# Interface mutations in a minibinder designed against 6-phosphogluconolactonase

The target was 6-phosphogluconolactonase from Wenyingzhuangia, and the sequence used may represent a single domain of the protein. The site was formed mostly by loops, with smaller contributions from strands and a helical segment, and presented a mixture of aromatic, polar and charged side chains.

Target sequence: MGTYTNKNNPQSEGIYEYQLKNNGTLDSIRLLVKTENPTYLIKSFDKNFLLTTNSQWDGTISSFKIEPESLKEISISKADKSPCYIAINKDNYVLTANYNSGTTNLHRLNEKGELVGPLDTQQNEITVPSNNKRQDFPHAHSCYFEPNSENIISVDLGANKLVFSTIDKDFNKFVPNEFHELQMPGECGPRILTFHPTQPWIYSVNELDGTVTFIKKNIPNNSYKIIQTVKTLPDDFKEINWAAHITITKDGKYVYMSNRGHDSIGILKVLPSGKLELIDTISTHGKHPRNFSLTPDEKFLIVANRDTNNICSFRRNSKTGKLTFVDEVLAPRPVSILF

Starting minibinder, 94 residues: MSLSKKMLKLIKKLNKLMSEAGQYINIEKDYDANHEMLKLGFRLKKIEKDAENGKDNVKEFIKVTKDFLKYIKKFGIKELEKDVKELLKEVKKL

Structure prediction before any mutation:
């Protein structure tokens, strides 16, 4: 579990370990390592290393050796302004999304677990003006190695678009695709993607308007098309809201997303066409649900409520997609859940 | 050491002070404080790229550093005021 280590909340020190029991109850175990602003966590493919963003303005990424009761720091490598997302592929290429610079870095993880780079940096640009101050500058919010593809996707909230590229492995550089970008609807501010497990279907959670956008890939043309945008907030909800995280189940039948402000998980059913239907909205039992994760067996959903300092577990009904509250535990400014 | 190398070292110091300032931003005030720091950050990034290519925009670097001092005062980050003033003196010697 990663935290914000902001000086206005000195109780948050780094990466913490929690245990989820078979009945869905949570226990706090230990602080694994002190590190600055470990806001997004991922494991290497061999599971030997943990990588994190360090999300300060002059930001970094860090690698750690995973040990039974601790994390051992291996390397800290330069990123850009306020890194907020990190991804790794099977070849140990590493992508970092930098929110405040609107950039994506390329690194590589070597066999010793050292982060080598940045090897290249891709700058996103605004080409369609917006009336929203959140979109005065590029804000790269996430980045992906697209499944079953050589494509890399950068998601830019500020530029309101997805950016498509590949890696030139001989020169370790980003190469723009012929289909280089997809402008997202209105001023939605795309944040995080999830990929359908078997279909060429991509779902984007949109921070600024609380919507989810369905994008279909045309594989032969290596191009992408917007099919649907779905509201996740009630029509009578008028307060400030920032949608945050999204995930799809391994069977591809349900999509979950979080809203910061409404402080809820939206439950969406995936129809045979790939289109989404919002079927339920449940309270996260806290405020500012920035991140959540399904357990590996998908029996539980675990949500991180940053502003109420709690982690909550929910039991998932695999047949209906519905969630039932089970337990909560105190946690200092939780923002990232990794299994 | 070349002017470009001197500028890049001082730019690194300013980036660290801006990162430190980010740790004092109250979440209820983050919107305006973050937006103004982004304006400073994009100006500094242009100066950094130009210096990496041997193009030394000393006047603009002084101005960005002065504007960051104004930012520190505006948002009440008194803990960094001395360090920013010291950095500004170094930048003016370029």
């Amino acid at each position: 579990m990663g935290t914000y280590t902001n000086k206005n909340n000195p109780q948050s020190e780094g990466i913490y370990e929690y245990q989820l029991k078979n009945n869905g109850t949570l226990d706090s175990i230990r602080l694994l390592v002190k590190t600055e602003n470990p806001t997004y966590l991922i494991k290497s493919f061999d599971k030997n290393f943990l990588l994190t963003t360090n999300s300060q303005w002059d930001g970094t990424i860090s690698s750690f050796k995973i040990e039974p009761e601790s994390l051992k720091e291996i390397s800290i490598s330069k990123a850009d302004k306020s890194p907020c997302y990190i991804a790794i592929n099977k070849d140990n290429y590493v992508l970092t999304a930098n929110y405040n610079s609107g950039t994506t870095n390329l690194h590589r993880l070597n066999e010793k677990g050292e982060l080598v780079g940045p090897l290249d940096t891709q700058q996103n640009e605004i080409t369609v003006p917006s009336n929203n101050k959140r979109q005065d500058f590029p804000h790269a919010h996430s980045c992906y190695f697209e499944p079953n593809s050589e494509n890399i996707i950068s998601v830019d909230l500020g530029a309101n678009k997805l950016v498509f590229s590949t890696i030139d492995k001989d020169f370790n550089k980003f190469v723009p695709n012929e289909f280089h970008e997809l402008q997202m609807p209105g001023e939605c501010g795309p944040r995080i993607l999830t990929f359908h497990p078997t279909q060429p279907w991509i779902y984007s959670v949109n921070e600024l308007d609380g919507t989810v956008t369905f994008i279909k890939k045309n594989i032969p043309n290596n191009s992408y098309k917007i099919i649907q945008t779905v509201k996740t907030l009630p029509d009578d909800f008028k307060e400030i809201n920032w949608a945050a995280h999204i995930t799809i189940t391994k069977d591809g039948k349900y999509v979950y997303m979080s809203n910061r402000g409404h402080d809820s998980i939206g439950i969406l059913k995936v129809l045979p066409s790939g289109k989404l239907e919002l079927i339920d909205t449940i309270s996260t039992h806290g405020k500012h649900p920035r991140n959540f994760s399904l357990t590996p067996d998908e029996k539980f959903l675990i949500v991180a409520n940053r502003d109420t300092n709690n982690i909550c577990s929910f039991r998932r009904n695999s047949k209906t997609g519905k969630l039932t509250f089970v337990d909560e535990v105190l946690a200092p400014r939780p923002v990232s859940i990794l299994f | 050491m070349s002017l470009s190398k001197k500028m890049l070292k001082l730019i690194k110091k300013l980036n660290k002070l801006m990162s430190e300032a980010g740790q004092y931003i109250n979440i209820e005030k983050d919107y305006d404080a973050n937006h103004e720091m982004l304006k400073l950050g994009f100006r500094l990034k242009k100066i950094e790229k130009d210096a990496e290519n041997g193009k030394d925009n000393v006047k603009e670097f002084i101005k960005v550093t002065k504007d960051f001092l104004k930012y520190i005062k505006k948002f009440g980050i008194k803990e960094l005021e001395k360090d920013v003033k010291e950095l500004l003196k170094e930048v003016k010697k370029l």

The binder faced this site with its first two helices, which were joined by a short loop. Each candidate carried one mutation and was compared with the template, meaning the best design up to that point. All structures, and all judgments of whether a mutation strengthened, weakened or maintained binding, came from computation rather than experiment.

## Helix 2 and the adjoining loop

The first candidate carried H35M in helix 2 and was predicted to bind far worse than the starting design. Binder H35 had formed a hydrogen bond with target D136 and rested against target F137. Methionine is flexible and largely nonpolar, and is a poor substitute for a histidine ring as a hydrogen-bonding partner. Loss of the bond to D136 was therefore a plausible cause, but the candidate could not be placed reliably on the target, so its contacts remained unknown.

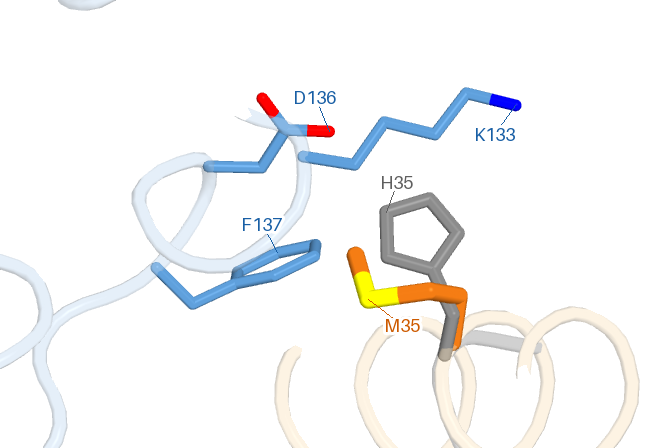
H35M is shown with the variant superimposed on the earlier design's pose, the old side chain in gray, the new one in orange, and target K133, D136 and F137 in blue. The close-ups each come from a single predicted structure, whose polar contacts are dashed; some don't hold up in repeat predictions, and the text doesn't count them.

With N26D, in the binder loop, predicted binding was much stronger. The asparagine had made no persistent contact with the target, whereas the aspartate formed a salt bridge with target R306. Nearby, the backbones of binder I25 and I27 gained hydrogen bonds to target Y4, and binder E28 settled against target R290, although binder Y31 lost its packing with target K133. Because the two side chains are almost the same size, the gain probably came from the negative charge, which may have drawn the whole loop toward an arginine-rich patch. This candidate became the template.

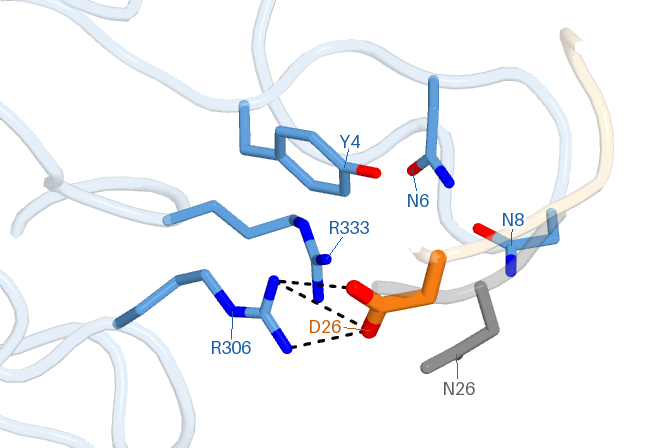
N26D is shown with the old binder superimposed on the new pose, beside target Y4, N6, N8, R306 and R333.

At the next loop position, I27F reduced predicted binding. The backbone hydrogen bond from binder I27 to target Y4 disappeared, and the phenylalanine found no lasting partner. Backbone bonds from binder Y24 to target N8 and from binder I25 to target Y4 were also lost. New contacts elsewhere, including a hydrogen bond between binder N15 and target K81, did not make up the difference. The rigid, bulky ring may have shifted the way the loop sat on the target.

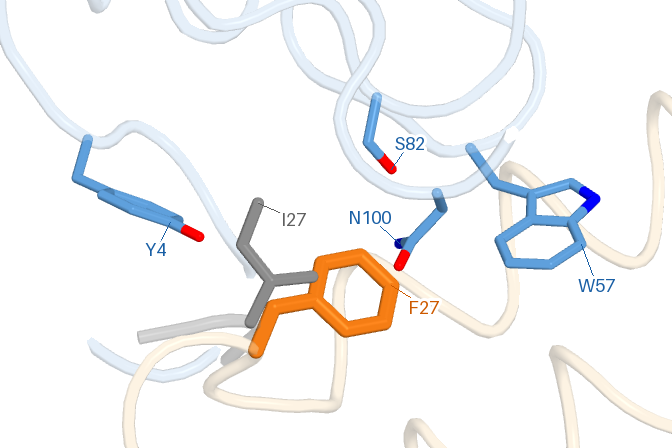
I27F is shown with target Y4, W57, S82 and N100.

The helix 2 mutation L38F made predicted binding much weaker. Leucine had nestled among target W57, N100 and F137. Phenylalanine kept the contacts with N100 and F137 and reached target H139, but no longer lay against W57. An aromatic neighborhood might seem to suit another ring, yet the result suggested that the space was too confined for a side chain of this size and shape.

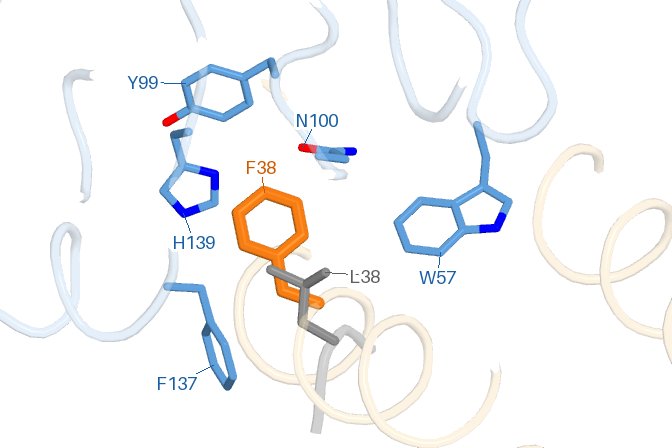
L38F is shown among target W57, Y99, N100, F137 and H139.

## The loop and the surface around target R306

E28Q, in the loop, gave a candidate that was predicted to bind worse than the template. Binder E28 had formed salt bridges with target R260, R290 and R306, along with a hydrogen bond to target H288. Glutamine instead hydrogen-bonded to R306 and leaned against target Y4. The backbone bonds from binder I25 and I27 to Y4 were lost, as was the packing of binder K29 against H288. Glutamine has the length of glutamate without its charge, which pointed to charge as the property that mattered within this arginine cluster.

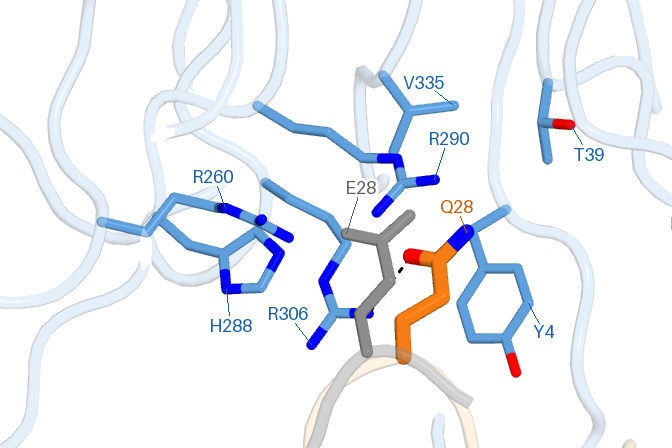
E28Q is shown with target residues including Y4, R260, H288, R290 and R306.

For the neighboring loop mutation K29L, predicted binding was reduced. The lysine had occupied a mixed environment, forming a salt bridge with target D307 and lying against target H288, but also approaching the positive charge of target R306. Leucine gave up all of these and packed against target W242, while binder I25 lost a backbone bond to target N6 and binder F42 lost contact with target F137. The favorable interactions of the lysine apparently outweighed any repulsion from R306.

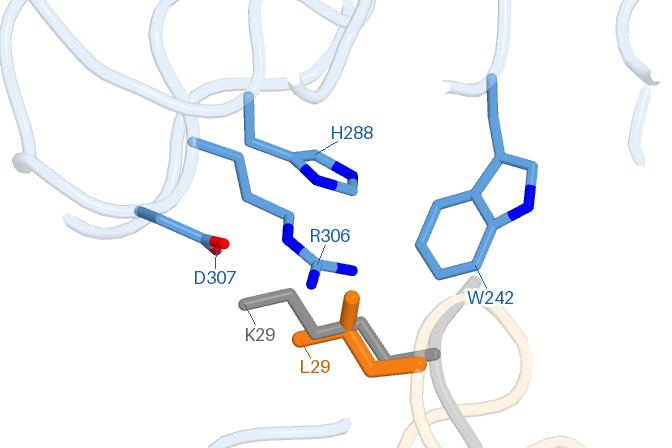
K29L is shown with target W242, H288, R306 and D307.

D26T placed a threonine in the loop, and predicted binding was far weaker. The salt bridge with target R306 was gone, and the new side chain only grazed target N6 and R306. Binder I25 lost its backbone hydrogen bonds to target Y4 and N6, and binder I27 lost its bond to Y4. A neutral, branched side chain seemed unable to anchor the loop as aspartate had.

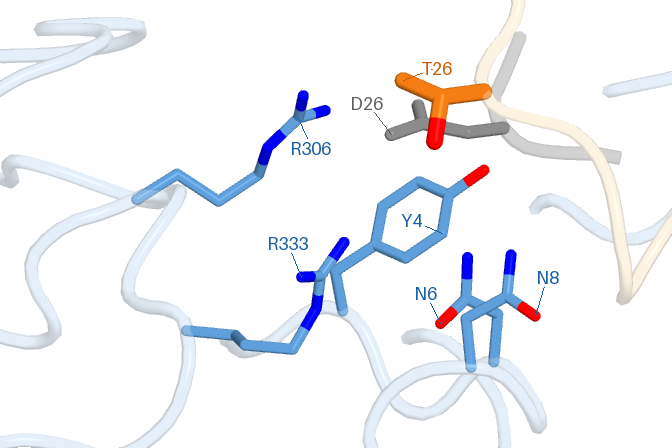
D26T is shown with target Y4, N6, N8, R306 and R333.

The candidate with serine at the same position, D26S, was predicted to bind much worse than the template. Serine still reached target R306, but through a hydrogen bond in place of the salt bridge. Backbone bonds from binder I25 to target N6 and from binder I27 to target Y4 were lost, together with the packing of binder E28 against target R290. Serine is unbranched, so branching alone was unlikely to explain the threonine result, and a neutral polar contact with the arginine appeared insufficient.

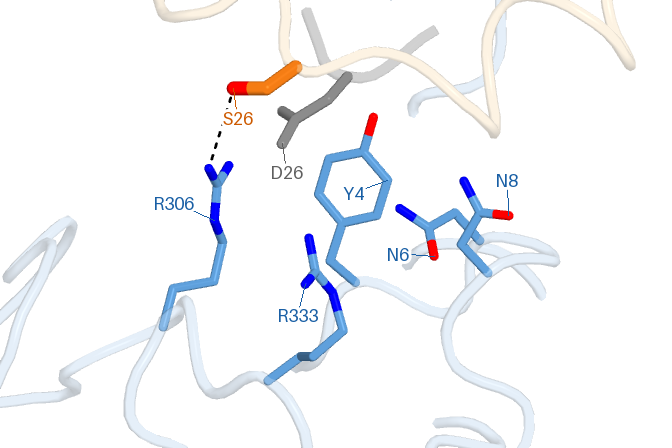
D26S is shown with target Y4, N6, N8, R306 and R333.

A nonpolar replacement, D26V, greatly reduced predicted binding. Valine made only glancing contact with target N6, R306 and R333, and the loop lost the same backbone bonds as it had with threonine. A new hydrogen bond from binder Y31 to target E207 did not compensate. Asparagine, threonine, serine and valine differ in shape and polarity, but all are uncharged, so the missing carboxylate was the simplest explanation for their falling so far behind aspartate.

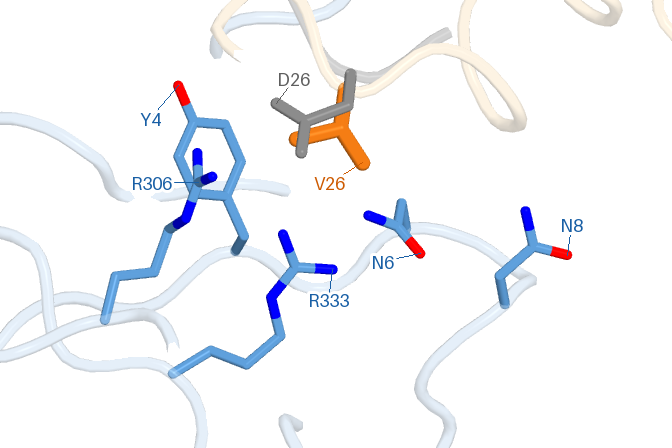
D26V is shown with target Y4, N6, N8, R306 and R333.

## The helix ends and the loop between them

Y31H, near the beginning of helix 2, improved predicted binding. Tyrosine had packed against target R134 and W242. Histidine preserved that packing and added a hydrogen bond to R134, although the backbone bond from binder I25 to target Y4 was lost. The smaller ring probably still offered a flat surface to these residues while placing a polar atom where it could be used. This candidate, carrying N26D and Y31H, became the template.

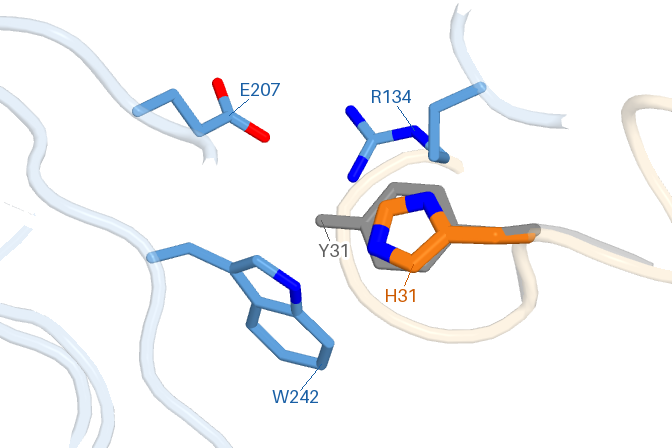
Y31H is shown with target R134, E207 and W242.

At the end of helix 1, Y24Q left predicted binding essentially unchanged. Tyrosine had lain against target K7 and made a backbone hydrogen bond to target N8, whereas glutamine held no consistent contact. Binder Q23 also lost its packing and backbone bond with K7 but came to rest against target Q56, and binder I25 exchanged a backbone bond to target N6 for one to target Y4. This edge of the interface appeared able to rearrange at little cost. The template kept Y24.

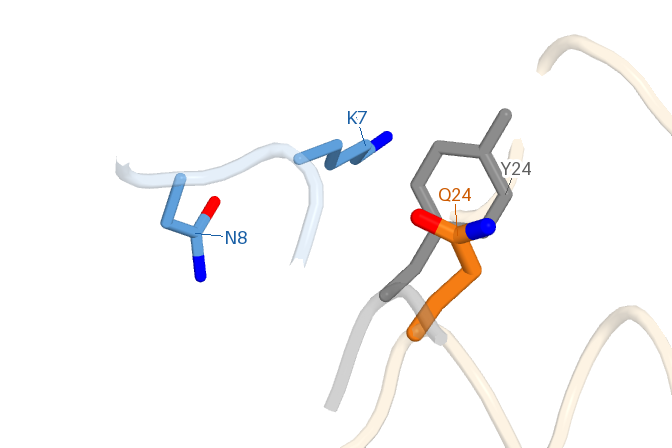
Y24Q is shown with target K7 and N8.

D26T was then introduced into the template containing H31, and the candidate was predicted to bind far worse. Threonine merely brushed target N6 and could not replace the salt bridge with target R306. Binder I25 lost its backbone bond to N6, and binder I27 lost both its backbone bond and its packing with target Y4. The preference for aspartate thus held with either tyrosine or histidine at binder position 31.

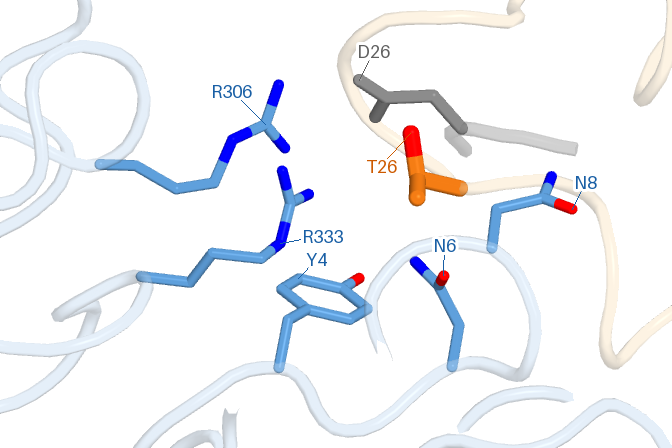
D26T is shown beside target Y4, N6, N8, R306 and R333.

## The helix faces and loop, from target W57 to Y4 and K7

With L38T in helix 2, predicted binding was stronger. Leucine had packed against target W57, N100 and F137. Threonine formed a hydrogen bond with N100 and packed against F137 and target H139. Although position 38 no longer contacted W57, helix 1 engaged that region more closely: binder N15 hydrogen-bonded to W57, binder M18 lay against it, and binder S19 bonded to the backbone of target D58. Binder I27 lost its packing with target Y99.

Phenylalanine at position 38 had also traded W57 for H139, with the opposite outcome, so that exchange was unlikely to be the cause. More probably, the small polar side chain satisfied N100 and left room for the helices to settle. L38T joined N26D and Y31H in the template.

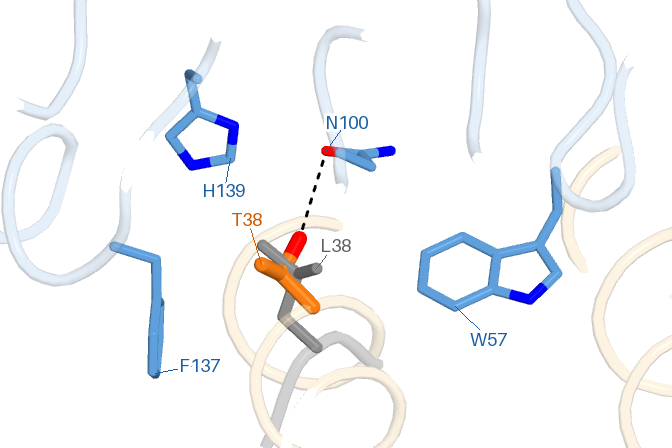
L38T is shown among target W57, N100, F137 and H139.

The loop mutation I27M gave a candidate predicted to bind about as well as the template. Isoleucine had packed against target Y4 and bonded to it through the backbone. Methionine made no stable contact, and the backbone bond from binder I25 to Y4 disappeared too. These Y4 contacts therefore seemed dispensable, and the earlier cost of phenylalanine may have reflected its rigid bulk, although the two mutations were made in different templates. I27 was retained.

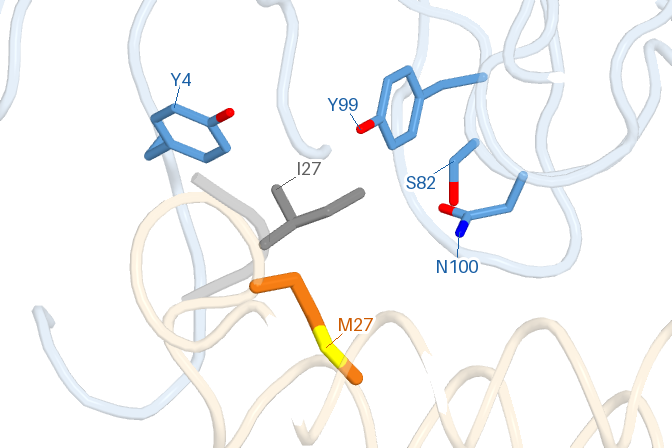
I27M is shown with target Y4, S82, Y99 and N100.

G41S added a small side chain to helix 2, and predicted binding was weaker. Glycine had scarcely reached target W57. Serine packed against that residue, while the hydrogen bond from binder N15 to W57 was lost. Glycine is usually unfavorable within a helix, but here the absence of a side chain may have left room for the tryptophan to meet helix 1.

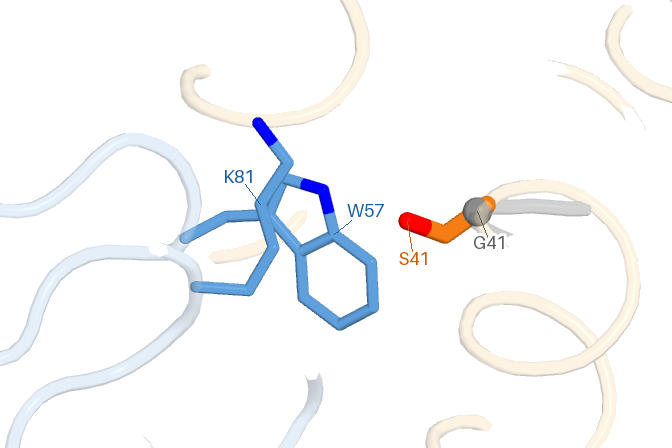
G41S is shown with target W57 and K81.

In the loop, E28L reduced predicted binding. The salt bridges with target R260, R290 and R306 and the hydrogen bond to target H288 were all lost, and leucine established no steady interaction in their place. Binder I25 and I27 also lost their contacts with target Y4. A polar and a nonpolar neutral replacement had now both fared worse than glutamate, supporting the inference that this part of the target favored a negative charge.

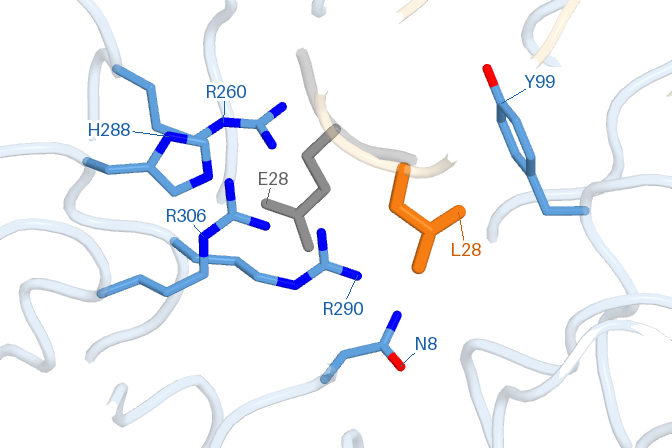
E28L is shown with target N8, Y99, R260, H288, R290 and R306.

For Q23I, near the end of helix 1, predicted binding was about the same as for the template. Binder Q23 had made backbone-to-backbone hydrogen bonds with target K7 and N8, packed against K7 and hydrogen-bonded to target E36. Isoleucine simply packed against target N6 and K7, and the backbone bonds from binder I25 and I27 to target Y4 were lost. The contacts did not readily explain why these losses cost so little, though hydrogen bonds exposed to water often contribute only modestly. The mutation was not carried forward.

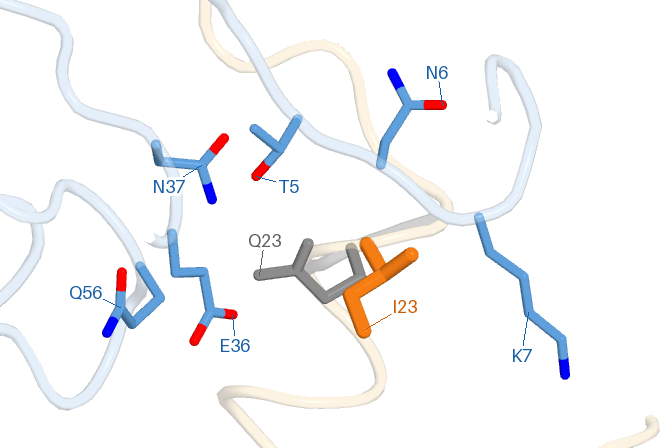
Q23I is shown with target T5, N6, K7, E36, N37 and Q56.

## The interface as a whole

The best design of the series combined N26D, Y31H and L38T. It was predicted to bind far better than the starting design, and its interface was modelled with confidence.

Final sequence: MSLSKKMLKLIKKLNKLMSEAGQYIDIEKDHDANHEMTKLGFRLKKIEKDAENGKDNVKEFIKVTKDFLKYIKKFGIKELEKDVKELLKEVKKL

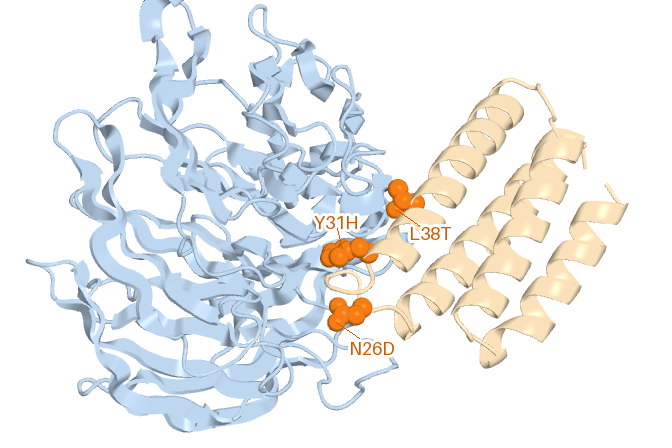
The whole final complex is shown with the target in pale blue, the binder in pale orange, and the side chains that differ from the start as orange spheres.

The predictions favored, above all, an acidic binder loop facing the target's arginines: aspartate at position 26 for target R306, and glutamate at position 28 for target R260, R290 and R306. Every neutral alternative examined was predicted to bind worse, most severely at position 26. Beside these acids, binder K29, paired with target D307, was preferred to leucine.

Along helix 2, the predictions favored side chains that combined close packing with a hydrogen bond. These were histidine at position 31 against target R134 and W242, histidine at 35 against target D136 and F137, and threonine at 38 against target N100, F137 and H139. Glycine was preferred to serine at binder position 41, next to target W57, where binder N15, M18, S19 and M37 also made contact but were not varied.

Binder positions 23, 24 and 27 were more tolerant, accepting isoleucine, glutamine and methionine, respectively, with little change in predicted binding. The changes to avoid were removal of the loop's charges, methionine at position 35, phenylalanine at 27 or 38, and even a side chain as small as serine at 41.